Mutating a minibinder against a PTS EIIA domain

The target is a PTS EIIA type-2 domain-containing protein from Lactobacillales, or one domain of it: MVLVNATNVFINIALDTKASALQFLAESAQKLRLTTDSSAVLTSFHNREKEGSTGMMDGFAIPHAKNPTITEASVLIVKTKNPIDWDSLDGIPTEVIIALLIPEQEAGTTHLKLLSKVARLLMKSEFKQKIKQLDSETEIAEYINQQLMEA

The starting binder has 64 residues: DDEEEYRRLIRRAKRYNPLARAFERFVDRNVRSPSIRLRFAIIFALYGATDFDELEEFLESLLQ

Predicted starting complex, target first:
């Protein structure tokens, strides 16, 4: 049960806006073969954002897409070079993006289980500090998988 | 403070999500722990609350 491998982690990425971040995520998902249709995934990201911002706390945002073109539940991690505005709950600009890709047929149970695990991690100061400190794709992937398994 | 963060999140959700009041009542009836209240509110905010029955069943399963 590996939701994140090193190729799903992107660090020091220069992104100007939430819209550009979502486009980067959708394009990356297609390059990684997590979807056959990046445009469909991008639309799903935008549709979810319309229901209320996914910017949470302490510079973390959790955009997610539920879409038939997604073949398996996956997590993408982006650490941005500079913080970007995400209309977050606490007003802090986003520097860590934890993006969730959910196959449409798994939208209920799998989606809620993953959100519950992410919610628990967002409550842990140690998790948030560690993700910000790590600067290796491999270390970040290993750490997040360990945390998601334990969550 | 988890309870303070919970209240901030709920106040914000009430501005845009018509299910926020139903969610608040569910939590007030079932959860006393500030940390669990906050966790549930984060799940609610992320889920987007378009189907409250499914969300409610899931949250109840976490309480056991």

The target site combines hydrophobic residues, including loop residues M56, M57, I62 and L89 and helical L112, L115, A119 and M123, with polar ones such as R48, H64, D87, S116 and R120. All structures and binding outcomes here are computed, not measured. Each candidate is compared with its parent, the best design so far, and its mutations carry forward only if it improves on that parent.

Binder Y47 lies against target L112 and L115, and binder F58 against target L112, K113 and S116. With Y47F and F58L, would the binder hold the target more firmly?

No, less firmly, by prediction. F47 keeps the tyrosine's contacts, but L58 reaches only target L112. Reduced coverage of that helix may be the cost, though the missing tyrosine hydroxyl could also matter.

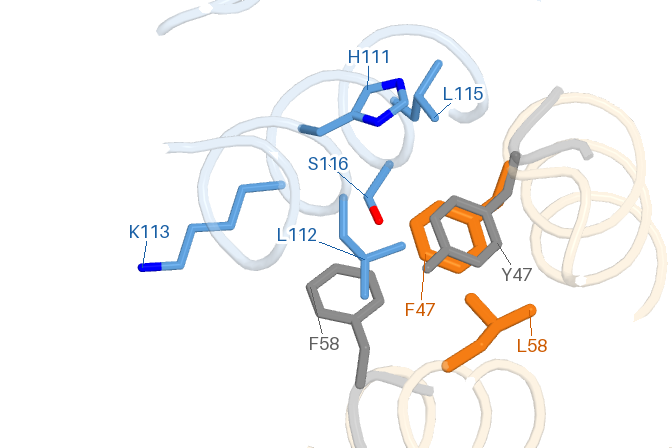
Y47F and F58L, with old side chains gray, new ones orange, and target residues including L112, L115 and S116 blue. The close-ups each come from a single predicted structure, whose polar contacts are dashed; a bond that most other predictions lack is treated as absent in the text.

Binder L9 touches target L89, while binder R39 hydrogen-bonds to target S116 and lies against R120 and M123. Do L9V and R39Y give the target a stronger partner?

Yes, a stronger partner is predicted, and it becomes the parent. Y39 keeps the bond to the target's S116 backbone, covers A119, R120 and M123, and hydrogen-bonds to R120. V9 only grazes L89. Removing a positive charge beside R120 plausibly helps, although the two mutations are not tested separately.

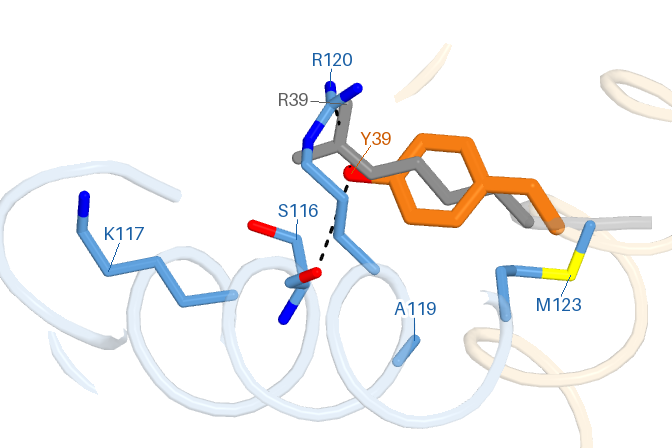
R39Y beside target S116, A119, R120 and M123.

Binder I42 contacts target M57, A119 and M123, and binder T50 brushes target E51. Are I42L and T50M harmful or helpful to the complex?

Neither; the prediction is roughly neutral, so the parent stays. M50 settles against target E51 while L42 loses A119, so small gains and losses may cancel.

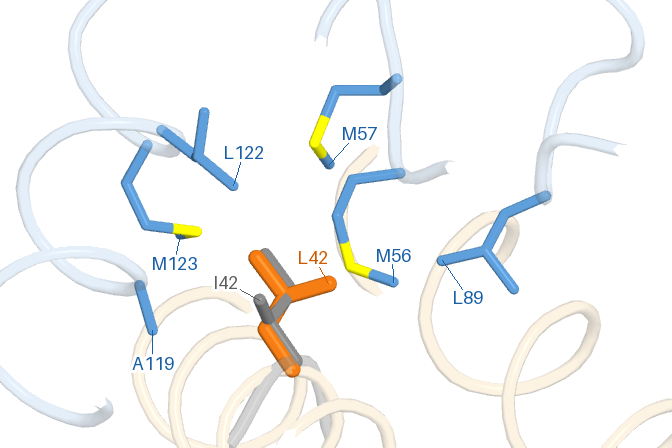
I42L among target M57, A119 and M123.

Binder V9 grazes target L89, L38 meets target M123, Y39 bonds to target S116 and R120, and I43 rests on target S116. Would V9I, L38I, Y39Q and I43S tighten the hold?

No, the predicted hold is far looser. I9 and I38 contact target L89 and M123 respectively, but Q39 loses the tyrosine's hydrogen bonds and S43 hardly reaches the target. Smaller polar side chains probably cover this surface poorly.

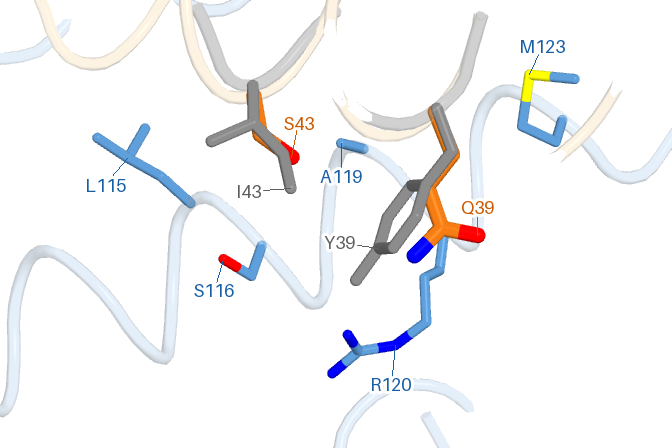
Y39Q and I43S facing target S116, A119, R120 and M123.

Binder R12 forms a salt bridge with target D87, I42 sits against target M57, A119 and M123, and Y47 and E54 both touch target L112. Do R12Q, I42P, Y47R and E54M make a stronger partner?

No, a far weaker one is predicted. The binder cannot be placed reliably, so its new contacts are unknown. Proline lacks a backbone hydrogen-bond donor and may disrupt the binder's third helix.

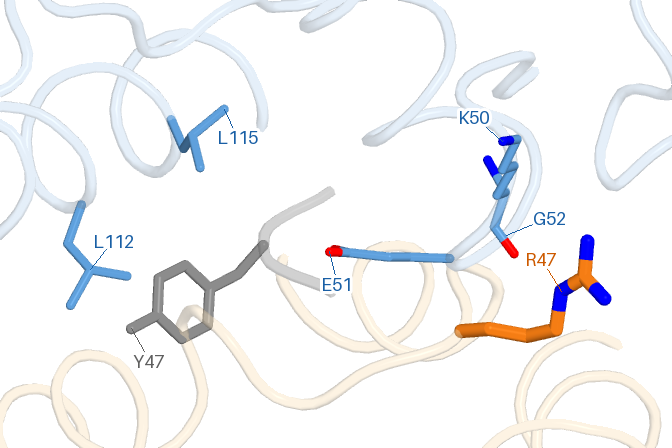
Y47R laid onto the parent's pose, near target E51, L112 and L115.

Binder R12 bonds to target D87 and S88, Y39 bonds to target S116 and R120, I42 touches target M57, and Y47 touches target L112 and L115. Do R12H, Y39D, I42F and Y47L harm or help?

They greatly harm predicted binding. F42 and L47 still find hydrophobic partners, but H12 retains only target L89 and D39 scarcely reaches M123. The lost polar bonds are a likely contributor.

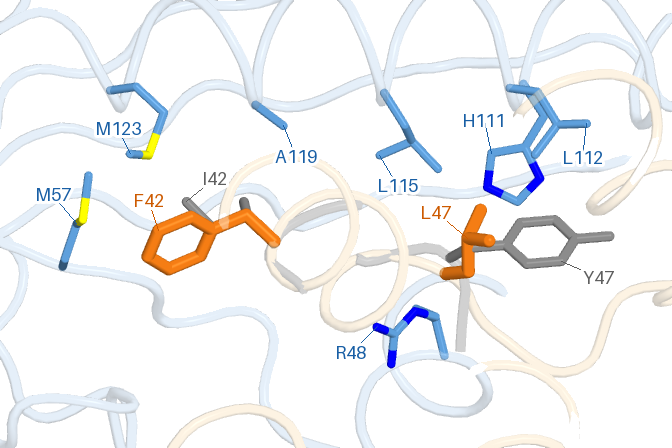
I42F and Y47L with target M57, L112, L115 and M123.

Binder L46 nestles among target M56, I62 and L115, while binder I43 and F58 touch target S116 and L55 skims target L112. With I43T, L46F, L55F and F58W, would the binder hold on more firmly?

No, far less firmly in the prediction, which yields no dependable bound arrangement. Three enlarged side chains may crowd the interface or the binder's own core.

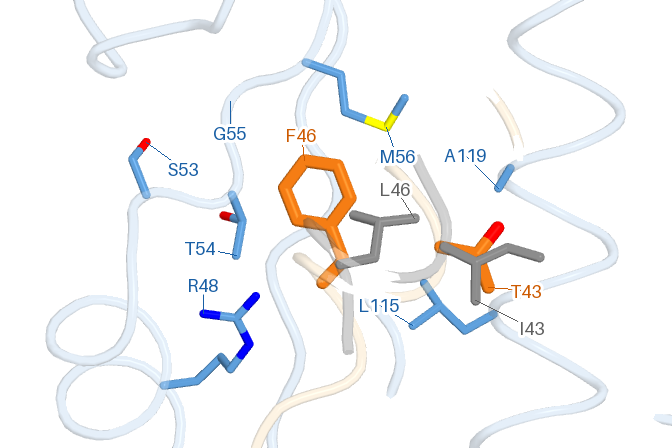
L46F and I43T near target R48, M56, L115 and A119.

Binder A45 touches target M56 and bonds through its backbone to R48, while binder A49 has no lasting contact. Binder L55 skims target L112, and F58 covers target L112, K113 and S116. Do A45L, A49G, L55I and F58H give the target a stronger partner?

Yes, predicted binding is stronger, and all four mutations pass into the new parent. H58 stays against target L112 and K113 and adds hydrogen bonds to S116 and the L112 backbone. L45 keeps the alanine's contacts, while G49 and I55 hardly meet the target. A ring that can hydrogen-bond seems suited to this partly polar patch, but the credit cannot be apportioned.

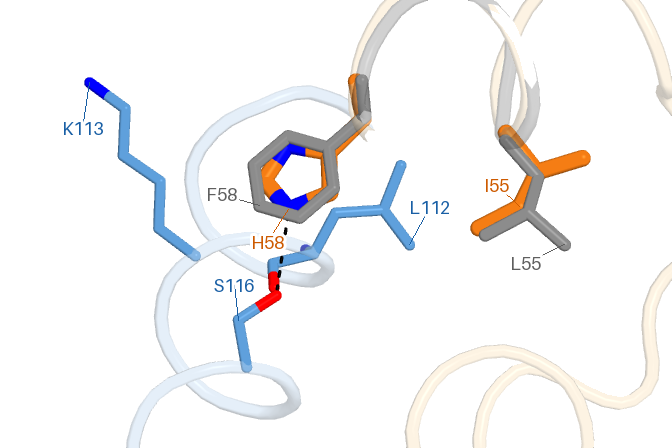
F58H and L55I beside target L112, K113 and S116.

Binder R8 touches target L89, I43 touches target S116, I55 skims target L112, and H58 bonds to target L112 and S116. Are R8K, I43E, I55P and H58R harmful or helpful?

Very harmful, by prediction, with no trustworthy placement of the binder. Proline may break its fourth helix, and E43 may bury an unpaired charge.

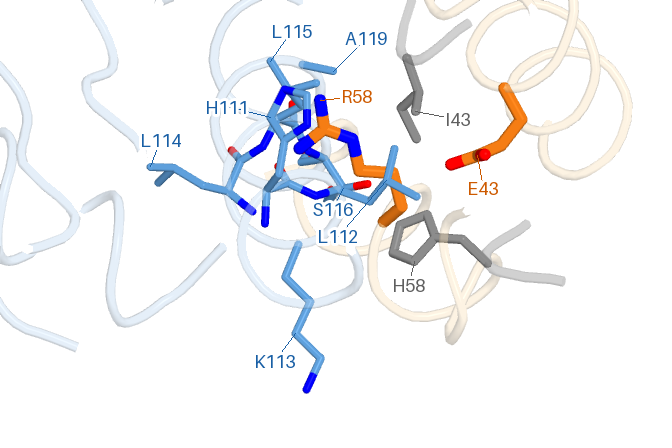
I43E and H58R laid onto the parent's pose, near target L112, K113 and S116.

Binder R12 bonds to the target backbone at D87 and S88, and Y39 does so at S116. Binder L46 contacts target M56, I62, H64 and L115, and G48 grazes target R48 and E51. Would R12K, Y39E, L46N and G48E firm up the grip?

No, the modelled grip is much weaker. E39 forms a salt bridge with target R120, and E48 with target R48 and K66, but K12 and E39 lose the bonds to the target backbone and N46 leaves M56. New charge pairs apparently cannot repay those losses.

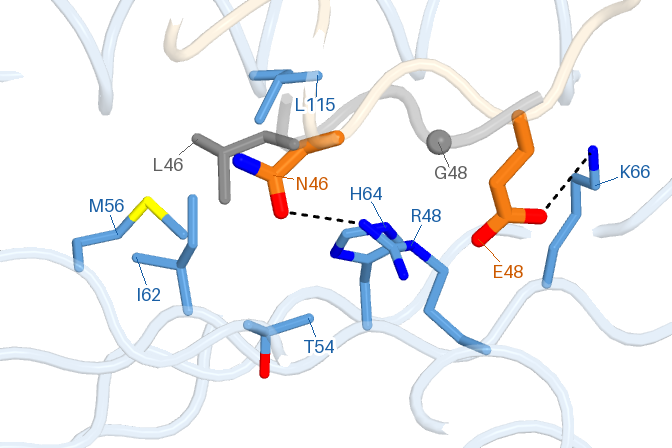
L46N and G48E among target R48, M56, H64 and K66.

Binder R8 rests on target L89, and binder E54 on target L112. Do R8Y and E54W make a stronger partner?

No, a much weaker one is computed. Y8 bonds to the target's L89 backbone and W54 spreads over G108, T109 and L112, while binder H58 loses its bond to L112. These contacts do not readily explain so large a drop.

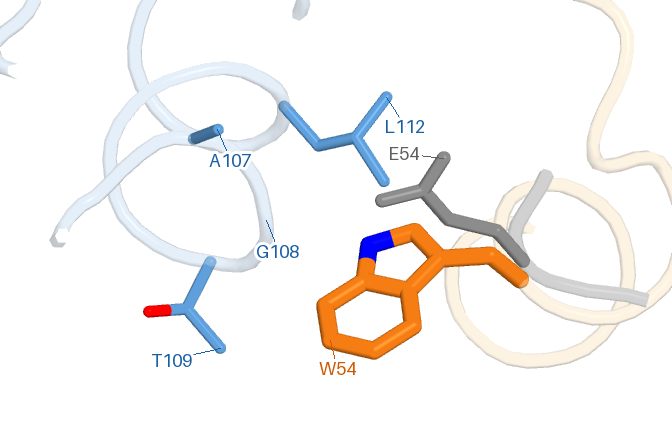
E54W against target G108, T109 and L112.

Binder Y47 touches target L112, and binder G48 brushes target R48 and E51. Do Y47R and G48S harm or help the complex?

They harm the modelled complex badly. S48 gains a bond to the target's E51 backbone, but R47 sits near target K66, and binder H58 loses its bond to L112. Repulsion between the positive charges may contribute.

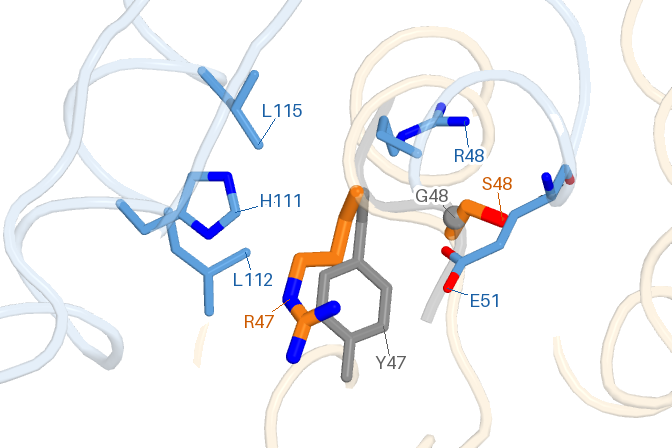
Y47R and G48S near target R48, E51, L112 and L115.

Binder I42 contacts target M57 and A119, and binder L46 contacts target M56, I62, H64 and L115. With I42F and L46N, would the binder hold more firmly?

No, far less firmly, as computed. F42 trades target A119 for M56 and M123. N46 keeps its backbone bonds to target R48 and H64 but puts an amide among hydrophobic side chains, which is probably costly. The bulkier F42 may add to the penalty.

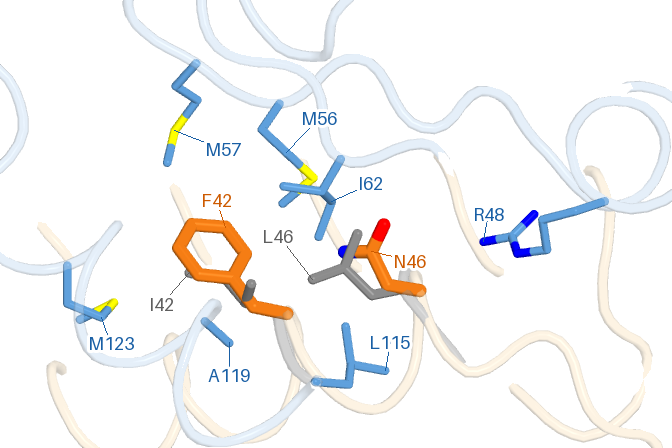
L46N and I42F among target M56, M57, I62 and L115.

Binder R8 touches target L89, while binder Y39 bonds to target S116 and covers A119, R120 and M123. Do R8W and Y39V offer the target a stronger partner?

No, a far weaker one is expected. W8 still meets target L89, but V39 retains only M123. Valine seems too short to span this patch, and it has no hydroxyl to bond with.

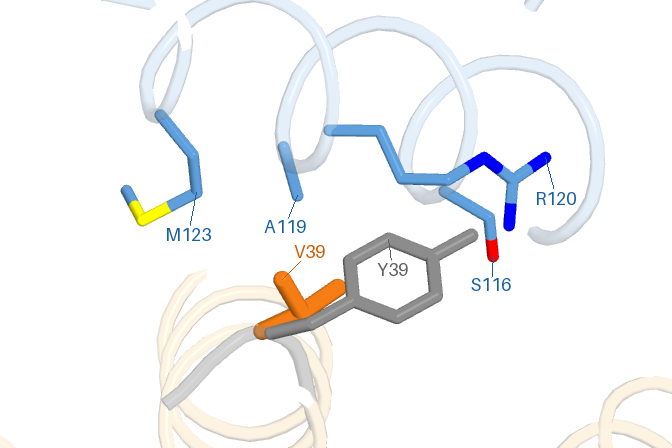
Y39V facing target S116, A119, R120 and M123.

Binder R8 and R12 lie against target L89, with R12 also bonding to D87 and S88. Binder Y16 covers target E51 and G52, and E54 touches target L112. Are R8I, R12Y, Y16D and E54S harmful or helpful?

Strongly harmful to predicted binding. Y12 loses the bond to target S88, D16 keeps only G52, and I8 and S54 make only glancing contact. Several losses probably add up, and target E51 may repel the aspartate.

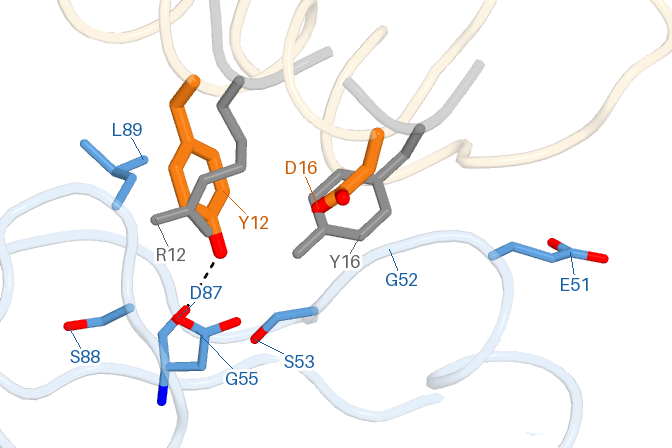
R12Y and Y16D with target E51, G52, D87 and S88.

Binder R8 meets target L89, and binder L46 sits among target M56, I62, H64 and L115. Would R8M and L46M tighten the hold?

No, the computed hold is looser. M46 reaches target V118 and A119 and keeps its backbone bonds, but no longer rests against H64, while M8 nearly leaves L89. Branched leucine may fit better than flexible methionine, though either mutation could be responsible.

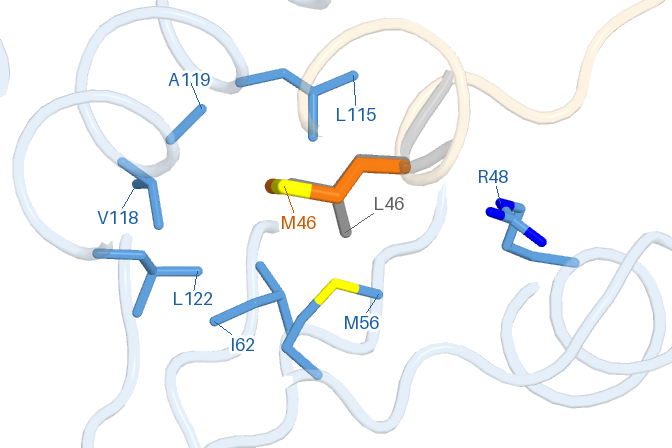
L46M among target M56, I62, L115, V118 and A119.

Binder R12 bonds to the target backbone at D87 and S88, and binder E54 touches target L112. Do R12E and E54R make a stronger partner?

No, a far weaker one is predicted. R54 adds contact with target G108, but E12 keeps only its contact with L89. Glutamate cannot donate arginine's hydrogen bonds and probably sits poorly near acidic D87.

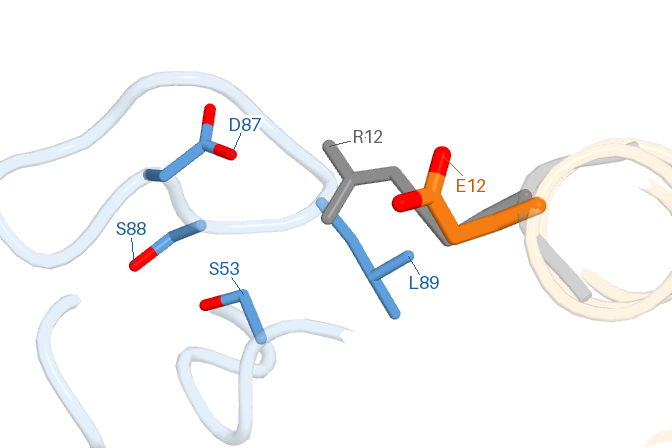
R12E beside target D87, S88 and L89.

Binder R12 engages the target's D87 loop, and binder I43, L46 and Y47 touch target S116, L115 and L112 respectively. Do R12S, I43E, L46Y and Y47F harm or help?

They are predicted to do great harm, and no reliable bound structure emerges. A shortened side chain at binder position 12, charge at 43 and bulk at 46 are all possible causes.

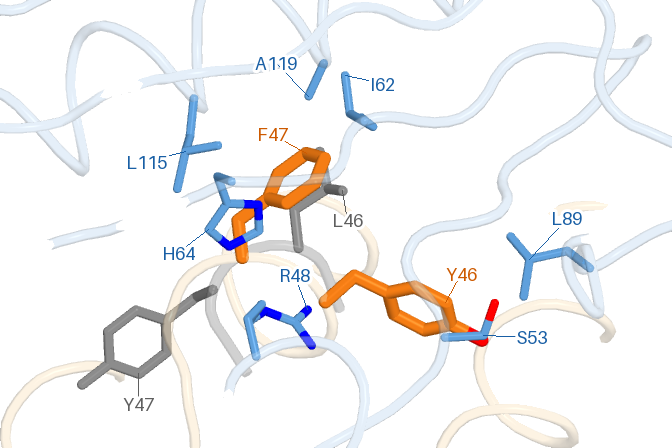
L46Y and Y47F near target R48, I62, H64 and L115.

Binder Y16 covers target E51 and G52, S35 skims target M123, Y39 bonds to target S116, and L46 fills the target pocket by M56 and I62. With Y16A, S35E, Y39L and L46Y, would the binder hold more firmly?

No, far less firmly in the model. A16 and E35 hardly reach the target, and L39 loses the hydrogen bond. Y46 extends to target T54, G55 and L89, but binder I42 and L45 lose target M57 and M56 respectively, suggesting that the large ring displaces its neighbors.

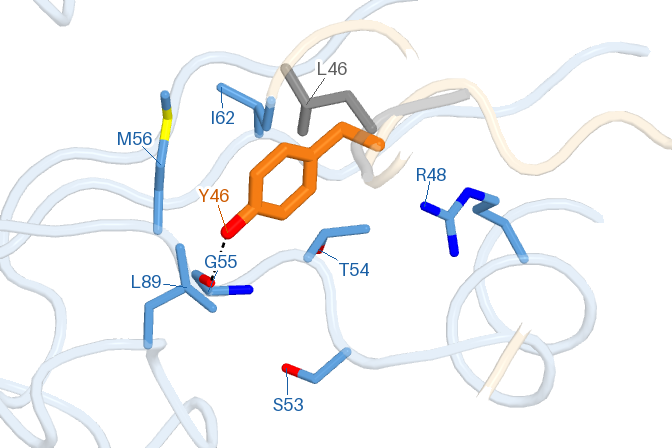
L46Y among target T54, G55, M56, I62 and L89.

The best design carries L9V, R39Y, A45L, A49G, L55I and F58H. It is predicted to bind far better than the start, with a confidently modelled interface: DDEEEYRRVIRRAKRYNPLARAFERFVDRNVRSPSIRLYFAIIFLLYGGTDFDEIEEHLESLLQ

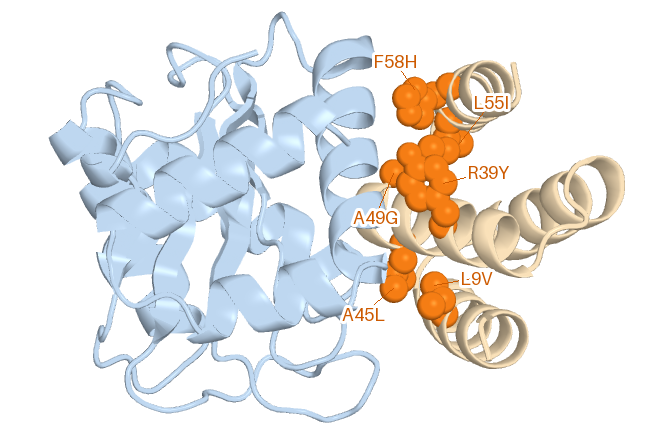
The final complex, with the target pale blue, the binder pale orange, and side chains that differ from the start as orange spheres.

The predictions favor a hydrophobic center on the binder's third helix: leucine at 46 against target M56, I62, H64 and L115, aliphatic side chains at 38, 42, 43 and 45, and backbone bonds from 45 and 46 to target R48 and from 46 to H64. Around it, they favor side chains that both cover surface and hydrogen-bond to the target backbone: arginine at 12 for D87 and S88, tyrosine at 39 for S116, and histidine at 58 for L112. Binder R8, Y16, Y47 and E54 complete the rim.

Because the mutations come in groups, these preferences remain inferences. The predictions disfavor helical prolines, polar or aromatic replacements at binder position 46, polar ones at 43, smaller side chains at 39, positive charge near target R120 or K66, and giving up R12. Extra contacts and salt bridges do not by themselves improve predicted binding.